Interviewer: The target is ribosomal RNA small subunit methyltransferase I, from Gammaproteobacteria. What is the site like?

Designer: It spans helices, strands and loops, mixing nonpolar patches with positively charged side chains.

Interviewer: The target sequence is: MKQNDQTEISAGTLYIVPTPIGNLGDITQRALTVLSDADLIAAEDTRHTGMLLQHFAINARLFALHDHNEQQKADHLISRLQAGQSIALVSDAGTPLINDPGYHLVSKCREAGLKVVPSPVPVRRSQH

The starting minibinder, 90 residues long, is: SPEYSPEERRELRRRRDLFLEFLLRRMRERGESEEAIRRAPEVVRMMMSFEYGFVEPGEEPPDEVDAREFGRVLRYLREFERELRRLRGQ

A model of the two together, with the target as the first chain:
């Protein structure tokens, strides 16, 4: 976040933030900027994301996505986006898989005509 | 969400209660604010729901939490787990 309160992210936009599994040193500067500037951080793994936010001293609102009320949660997040809030969706080590809560949210955002912006994915050296 | 047997539910509840007792004691010892102490049981319920899918009937927690508040509970949880290991090693 820059001085003079200008953010480097857009209102009403869902940012997909892939984070490294187990090694916080692999997170990109762009990802940290998005996490710092977003109005809400939606997490598939709240323990991992919570520890990441603590490690980098990011002051944010954390929203849990891995609950059984996925439809109602997605609708709620979409209403926030339509109201102009920015949301960072934190997904472990890549774009959410089709069965992940994040994939459902992304799909519904696209159906609603909302902007979805992926962040660069850290380079992987295994068959993950 | 996972389905737990009655025995598994009792064990999760026991572990939660032990942690909550540890958490409240340490928060008071360290001079955490009265508001943080008051909030702690709800944040622990959020943690149990988020991490284990464990929700008591009539006690559904909110889906959103302040990241610093949640991170504080996670720090105490790591301390609790470390303390348990230390006691078993004695």
């Amino acid at each position: 976040m820059k001085q003079n309160d200008q953010t480097e992210i857009s209102a009403g936009t869902l940012y997909i933030v892939p984070t490294p599994i187990g090694n916080l040193g692999d997170i990109t500067q762009r990802a940290l900027t998005v996490l710092s500037d977003a109005d809400l951080i939606a997490a598939e793994d709240t323990r991992h994301t919570g520890m990441l936010l603590q490690h980098f001293a990011i002051n944010a609102r954390l929203f849990a996505l891995h609950d059984h009320n996925e439809q109602q949660k997605a609708d709620h997040l979409i209403s926030r986006l339509q109201a102009g809030q920015s949301i960072a969706l934190v997904s472990d080590a890549g774009t959410p898989l089709i069965n992940d809560p994040g994939y459902h949210l992304v799909s519904k955002c696209r159906e609603a005509g909302l902007k979805v912006v992926p962040s660069p994915v850290p380079v992987r050296r295994s068959q993950h | 969400s996972p389905e737990y047997s009655p025995e598994e539910r009792r064990e999760l509840r026991r572990r939660r209660d032990l942690f909550l007792e540890f958490l409240l004691r340490r928060m008071r010892e360290r001079g955490e604010s009265e508001e943080a102490i008051r909030r702690a049981p709800e944040v622990v319920r959020m943690m149990m729901s988020f991490e284990y899918g464990f929700v008591e009937p009539g006690e559904e927690p909110p889906d959103e939490v302040d990241a610093r508040e949640f991170g504080r509970v996670l720090r105490y949880l790591r301390e609790f787990e470390r303390e348990l290991r230390r006691l078993r090693g004695q």

How are variants judged?

Designer: Every outcome comes from scoring the interface of a predicted structure, so neither structures nor outcomes are measured. Each variant is made from the template, the best design so far, and replaces it only by ranking better.

Interviewer: What about D66E in the binder's strand, with R78E in its third helix?

Designer: Predicted affinity falls sharply. Asp66 only grazes target Ala60 and Arg61, while Arg78 rests against target Met51. The variant cannot be placed reliably, so contacts don't reveal which mutation is responsible.

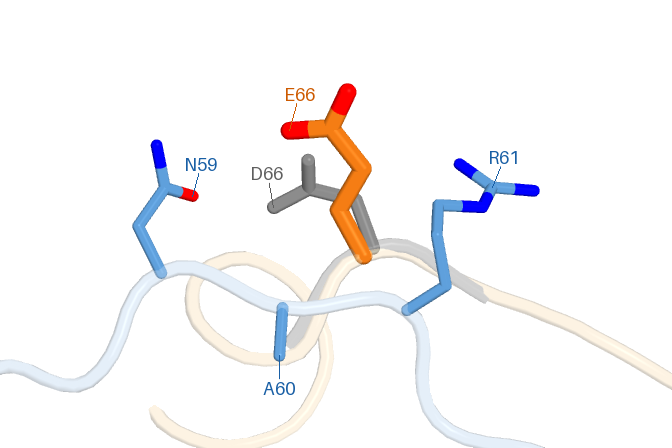
D66E near target Asn59, Ala60 and Arg61, with the old side chain gray, the new one orange and target residues blue. Dashes in these pictures mark polar contacts in a single prediction; only those that persist from model to model count as bonds in the text.

Interviewer: And F70M, in the third helix?

Designer: It ranks far worse. Phe70 lies against target Thr46 and Leu62, and with methionine no dependable arrangement emerges. A flexible chain may be a poor substitute for a flat ring.

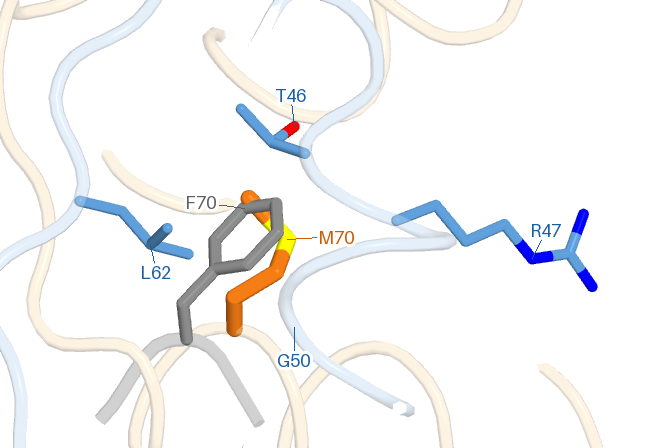
F70M beside target Thr46, Arg47, Gly50 and Leu62.

Interviewer: What about F70W?

Designer: It ranks about the same, so phenylalanine stays. Tryptophan keeps both contacts and adds a hydrogen bond to target Thr46's backbone. A larger ring seems tolerated, without net benefit.

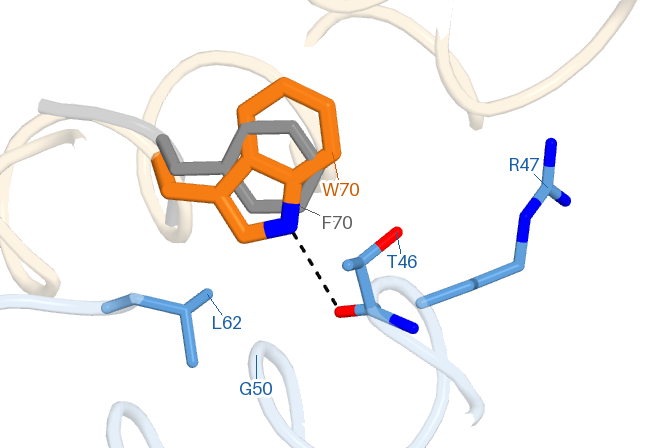
F70W beside target Thr46, Arg47, Gly50 and Leu62.

Interviewer: How does R68Q fare, early in that helix?

Designer: Predicted affinity rises, and this becomes the template. Arginine hydrogen-bonds to target Asn59; glutamine instead bonds to the backbone of target Leu53 and Ile58 and touches Ala57. Its shorter, neutral side chain may suit the exposed backbone where the target's helix ends.

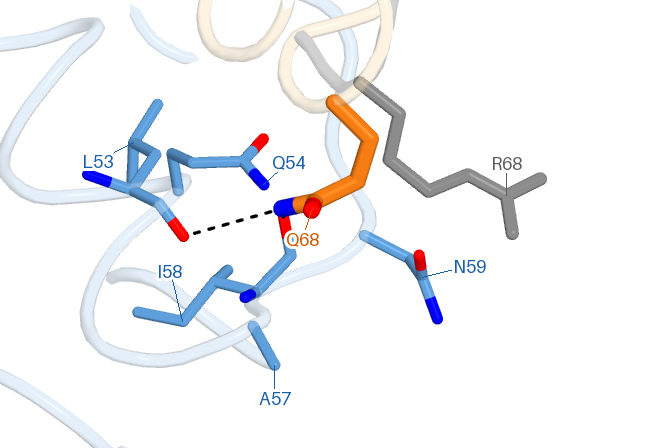
R68Q with target Leu53, Ala57, Ile58 and Asn59.

Interviewer: And E51D in the second helix, with Q68R?

Designer: The pair is inferior by the score. Glu51 hydrogen-bonds to target Thr46 and the backbone of Arg47, whereas the shorter aspartate scarcely reaches Arg47. Arg68 trades glutamine's backbone bonds for target Asn59 again. Either loss could matter.

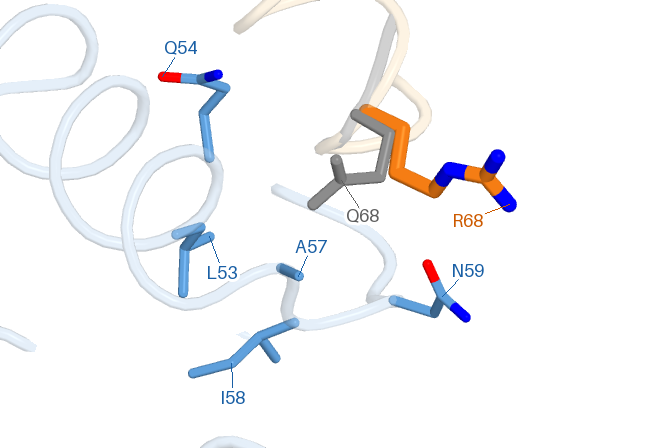
Q68R with target Leu53, Ile58 and Asn59.

Interviewer: What does G71A do, in the third helix?

Designer: By the model, binding becomes far less likely. Glycine skims target Gly50, Met51 and Gln54. Alanine meets Gln54, but binder Phe70 loses target Leu62, suggesting that even a methyl group disturbs this close approach.

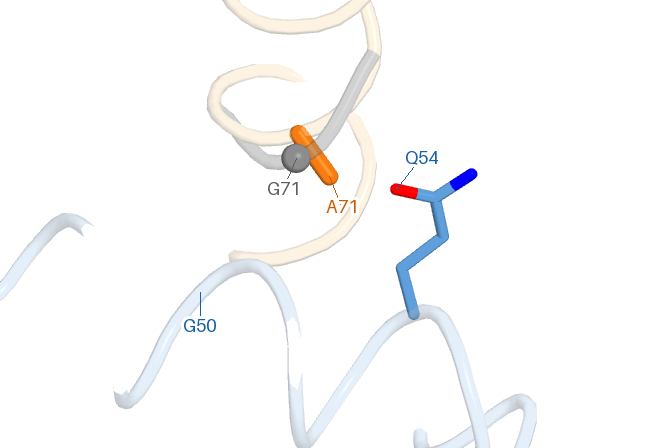
G71A facing target Gly50 and Gln54.

Interviewer: And E81I, farther along?

Designer: Predicted affinity falls steeply. Glu81 forms a salt bridge with target Arg47, while isoleucine finds no lasting partner. Binder Glu51 gains a bridge to that arginine, apparently without compensating.

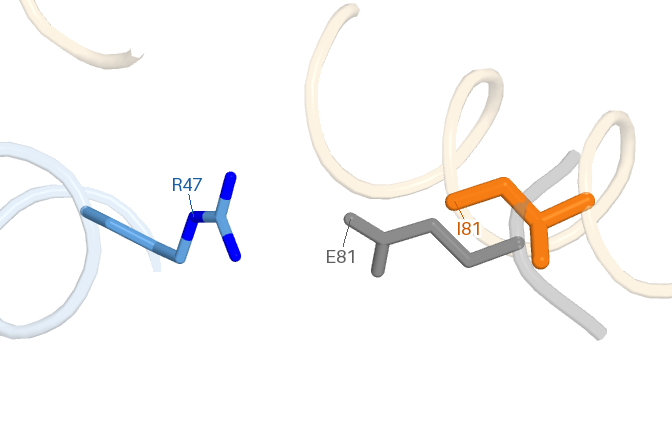
E81I near target Arg47.

Interviewer: What about F50W in the second helix, with R78E?

Designer: This ranks better, and both mutations carry forward. Tryptophan keeps phenylalanine's contacts with target Thr46 and Ala64, and its broader ring also reaches His66. Glu78 touches target Met51, as arginine does. Neither earns credit alone, though the result casts suspicion on D66E in the earlier pairing.

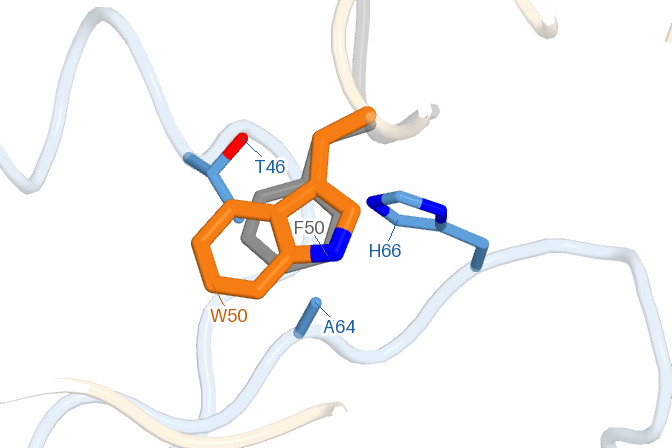
F50W with target Thr46, Ala64 and His66.

Interviewer: And S1A, at the binder's amino terminus?

Designer: Predicted affinity is essentially unchanged, and the template stays. Serine's backbone hydrogen bond to target His68 disappears without replacement, so it appears dispensable.

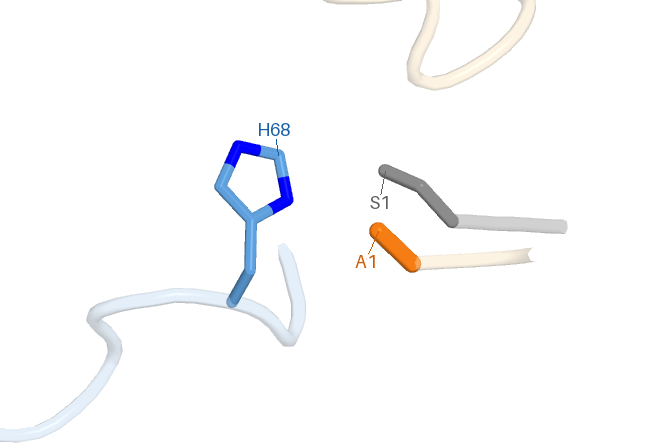
S1A near target His68.

Interviewer: How about L74R, in the third helix?

Designer: It ranks worse. Leucine covers target Arg47, Gly50 and Met51. Arginine retains only Arg47, bringing positive charges together, and binder Glu51 loses its hydrogen bonds. Repulsion plausibly unsettles the patch.

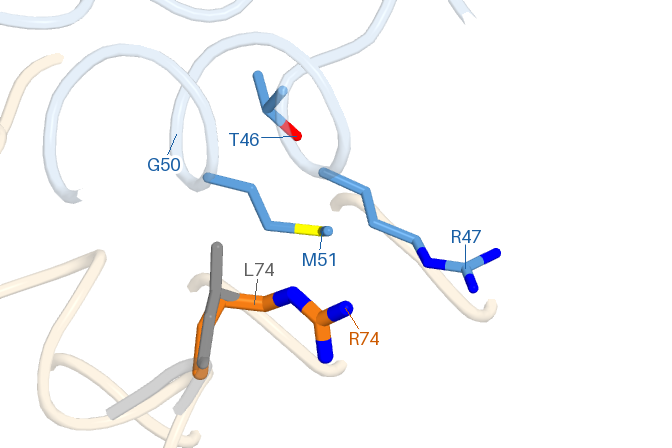
L74R facing target Arg47, Gly50 and Met51.

Interviewer: And Q68Y with L74D?

Designer: The model rates that less likely to bind. Aspartate makes a salt bridge with target Arg47 but gives up Gly50 and Met51, while tyrosine loses glutamine's bonds to the target backbone. Complementary charge seems insufficient to offset those losses.

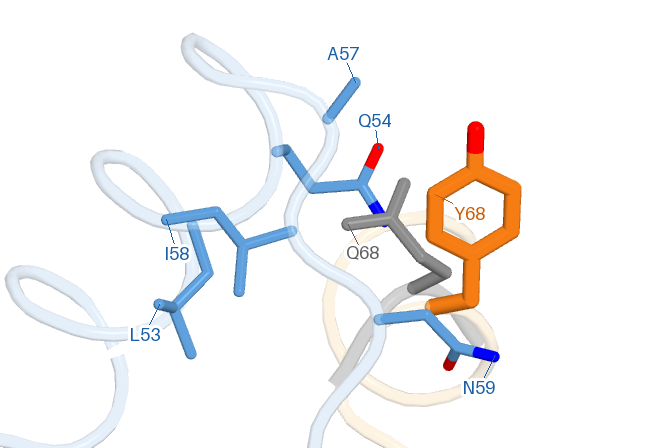
Q68Y with target Leu53, Gln54, Ile58 and Asn59.

Interviewer: What about E64L in the strand, with E81D?

Designer: It is far inferior by the score. Leucine keeps contact with target Leu40 and Arg61 and adds Phe63, but cannot form glutamate's salt bridges to Arg61 and Arg80. Asp81 loses target Arg47, probably for lack of reach.

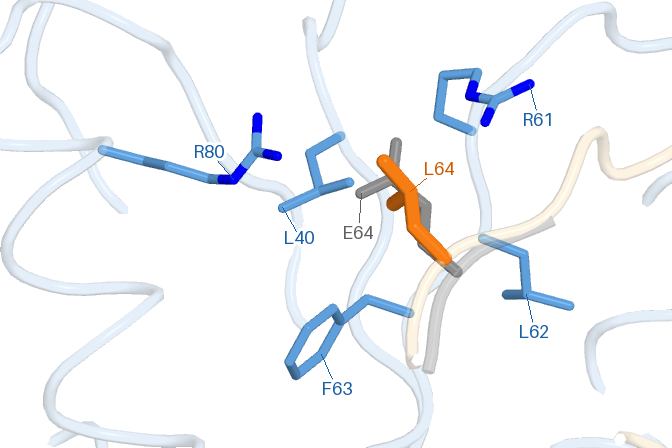
E64L among target Leu40, Arg61, Phe63 and Arg80.

Interviewer: And E64Q alone?

Designer: Predicted affinity falls. Glutamine hydrogen-bonds to target Arg61 and touches Phe63, but the salt bridges and Leu40 contact go. Since size hardly changes, the negative charge probably matters.

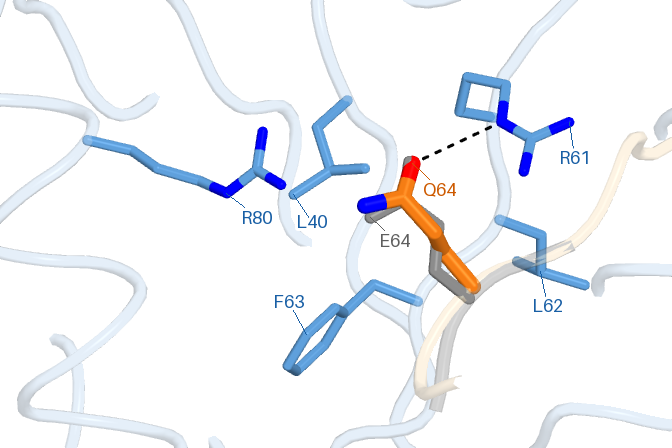
E64Q among target Leu40, Arg61, Phe63 and Arg80.

Interviewer: What about F70Y?

Designer: It is superior by the score and becomes the template. Tyrosine sits against target Thr46 and Leu62 like phenylalanine, and binder Trp50 now reaches Leu62 too. Packing may be snugger, but no hydrogen bond appears for the hydroxyl, so the contacts explain little.

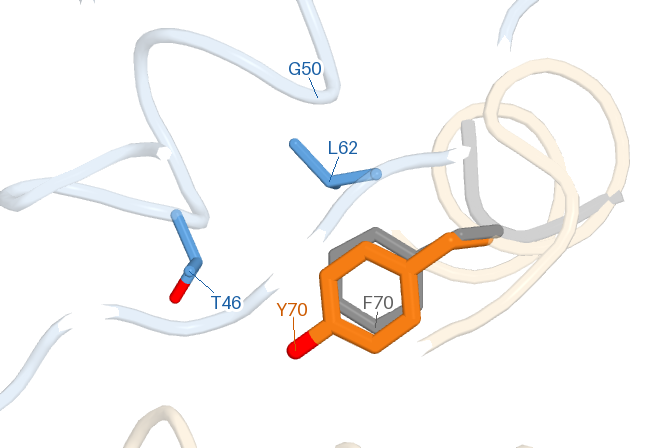
F70Y beside target Thr46, Gly50 and Leu62.

Interviewer: And L74F?

Designer: That ranks worse. The ring keeps target Arg47 and Met51 but loses Gly50, and a salt bridge that binder Glu78 makes to Arg47 in this template disappears. Leucine's shape seems to matter beyond being nonpolar.

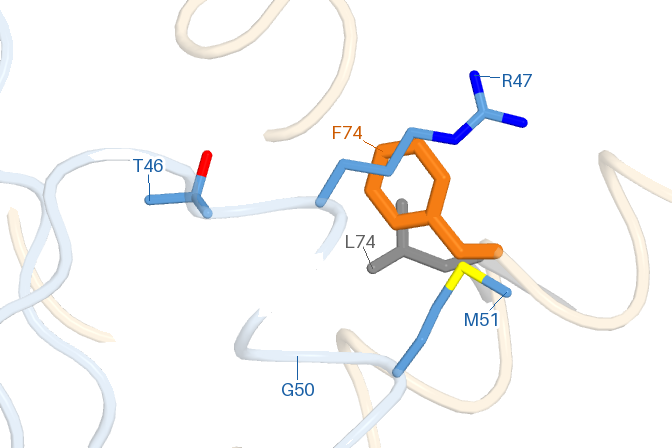
L74F facing target Arg47, Gly50 and Met51.

Interviewer: How about A67L, where the third helix begins, with E81K?

Designer: Predicted affinity falls a long way, and the binder's placement becomes uncertain. Ala67 nestles against target Leu53 and Ala60, bonding backbone to backbone with the latter. Leucine may crowd that spot, and Lys81 may repel target Arg47, but the effects cannot be separated.

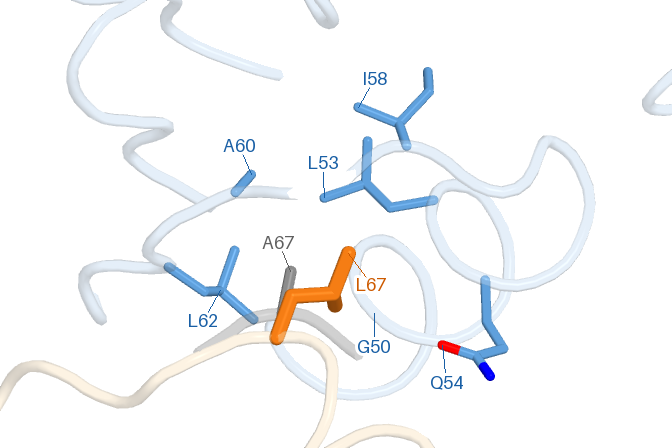
A67L among target Leu53, Ile58, Ala60 and Leu62.

Interviewer: And Y52W in the second helix, with R75K in the third?

Designer: The ranking is about level, so neither is kept. Tyr52 only brushes target Arg47, and tryptophan makes no consistent contact. Lysine preserves arginine's contacts with target Met51 and Gln54 but loses the hydrogen bond to Gln54, which may contribute little.

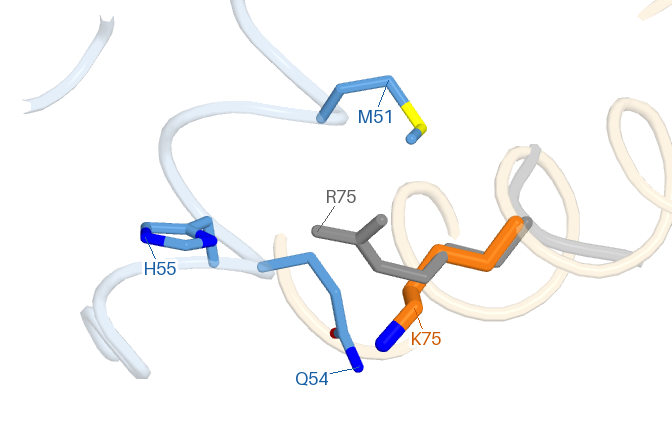
R75K near target Met51, Gln54 and His55.

Interviewer: What about V65K in the strand, with Q68M?

Designer: By the model, this is much less likely to bind. Lysine keeps valine's backbone pairing with target Leu62. Methionine touches target Gln54, Ala57, Ile58 and Asn59 but lacks glutamine's hydrogen bonds. Binder Tyr70 also loses target Leu62, and binder Glu78 its salt bridge. Either mutation could be responsible.

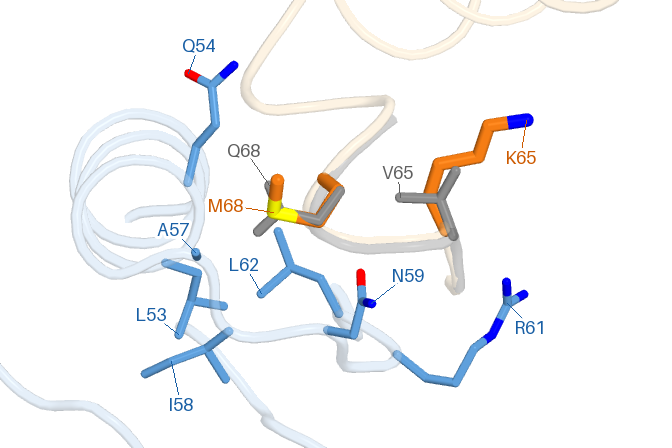
Q68M and V65K with target Leu53, Gln54, Ile58, Arg61 and Leu62.

Interviewer: And G71T with R75D?

Designer: Together they rank worse. Threonine presses against target Gly50, while aspartate keeps a hydrogen bond to target Gln54 but loses Met51. Binder Ala67 loses its packing and Gln68 its bond to target Leu53, again suggesting that bulk at position 71 displaces the helix, though R75D may contribute.

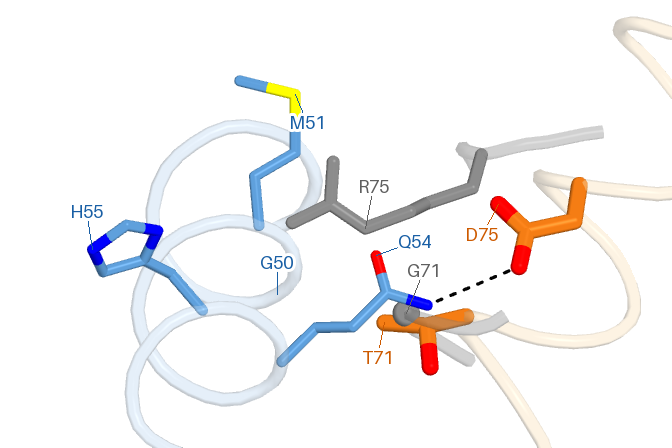
R75D and G71T with target Gly50, Met51 and Gln54.

Interviewer: Which design is best overall?

Designer: The one carrying F50W, R68Q, F70Y and R78E. It ranks far better than the start, with a confidently predicted interface. Its sequence is: SPEYSPEERRELRRRRDLFLEFLLRRMRERGESEEAIRRAPEVVRMMMSWEYGFVEPGEEPPDEVDAQEYGRVLRYLEEFERELRRLRGQ

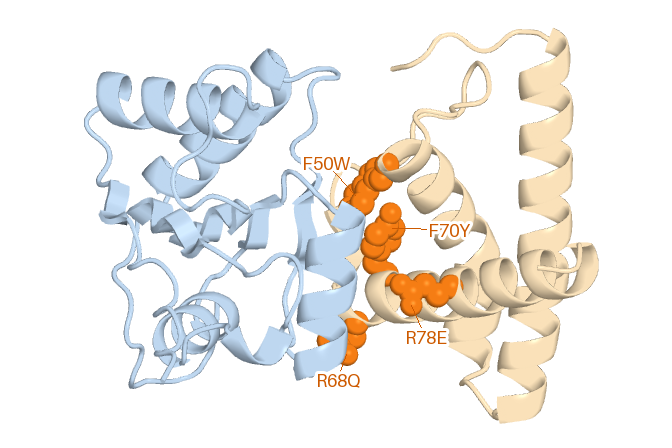
The whole final complex, target pale blue and binder pale orange, with side chains that differ from the start as orange spheres.

Interviewer: What does this target want from a binder?

Designer: The predictions favor acidic side chains that reach its positive charges: Glu64 for target Arg61 and Arg80, and Glu81 for target Arg47, which binder Glu78 also bridges. Binder Asp63 pairs with target Lys73, though no variant tests it.

They favor aromatic rings over target Thr46 and Leu62, with tyrosine at binder position 70 and, less certainly, tryptophan at 50, plus leucine at 74 against target Gly50 and Met51. Binder Gln68 and Glu51 supply hydrogen bonds to the target's backbone, alongside backbone pairing from binder positions 63, 65 and 67.

They disfavor anything larger than glycine at binder position 71, methionine at 70, losing the charge at 64 or 81, and placing positive charge beside target Arg47. Keeping binder Asp66 and Ala67 also looks prudent, though that evidence comes only from paired mutations.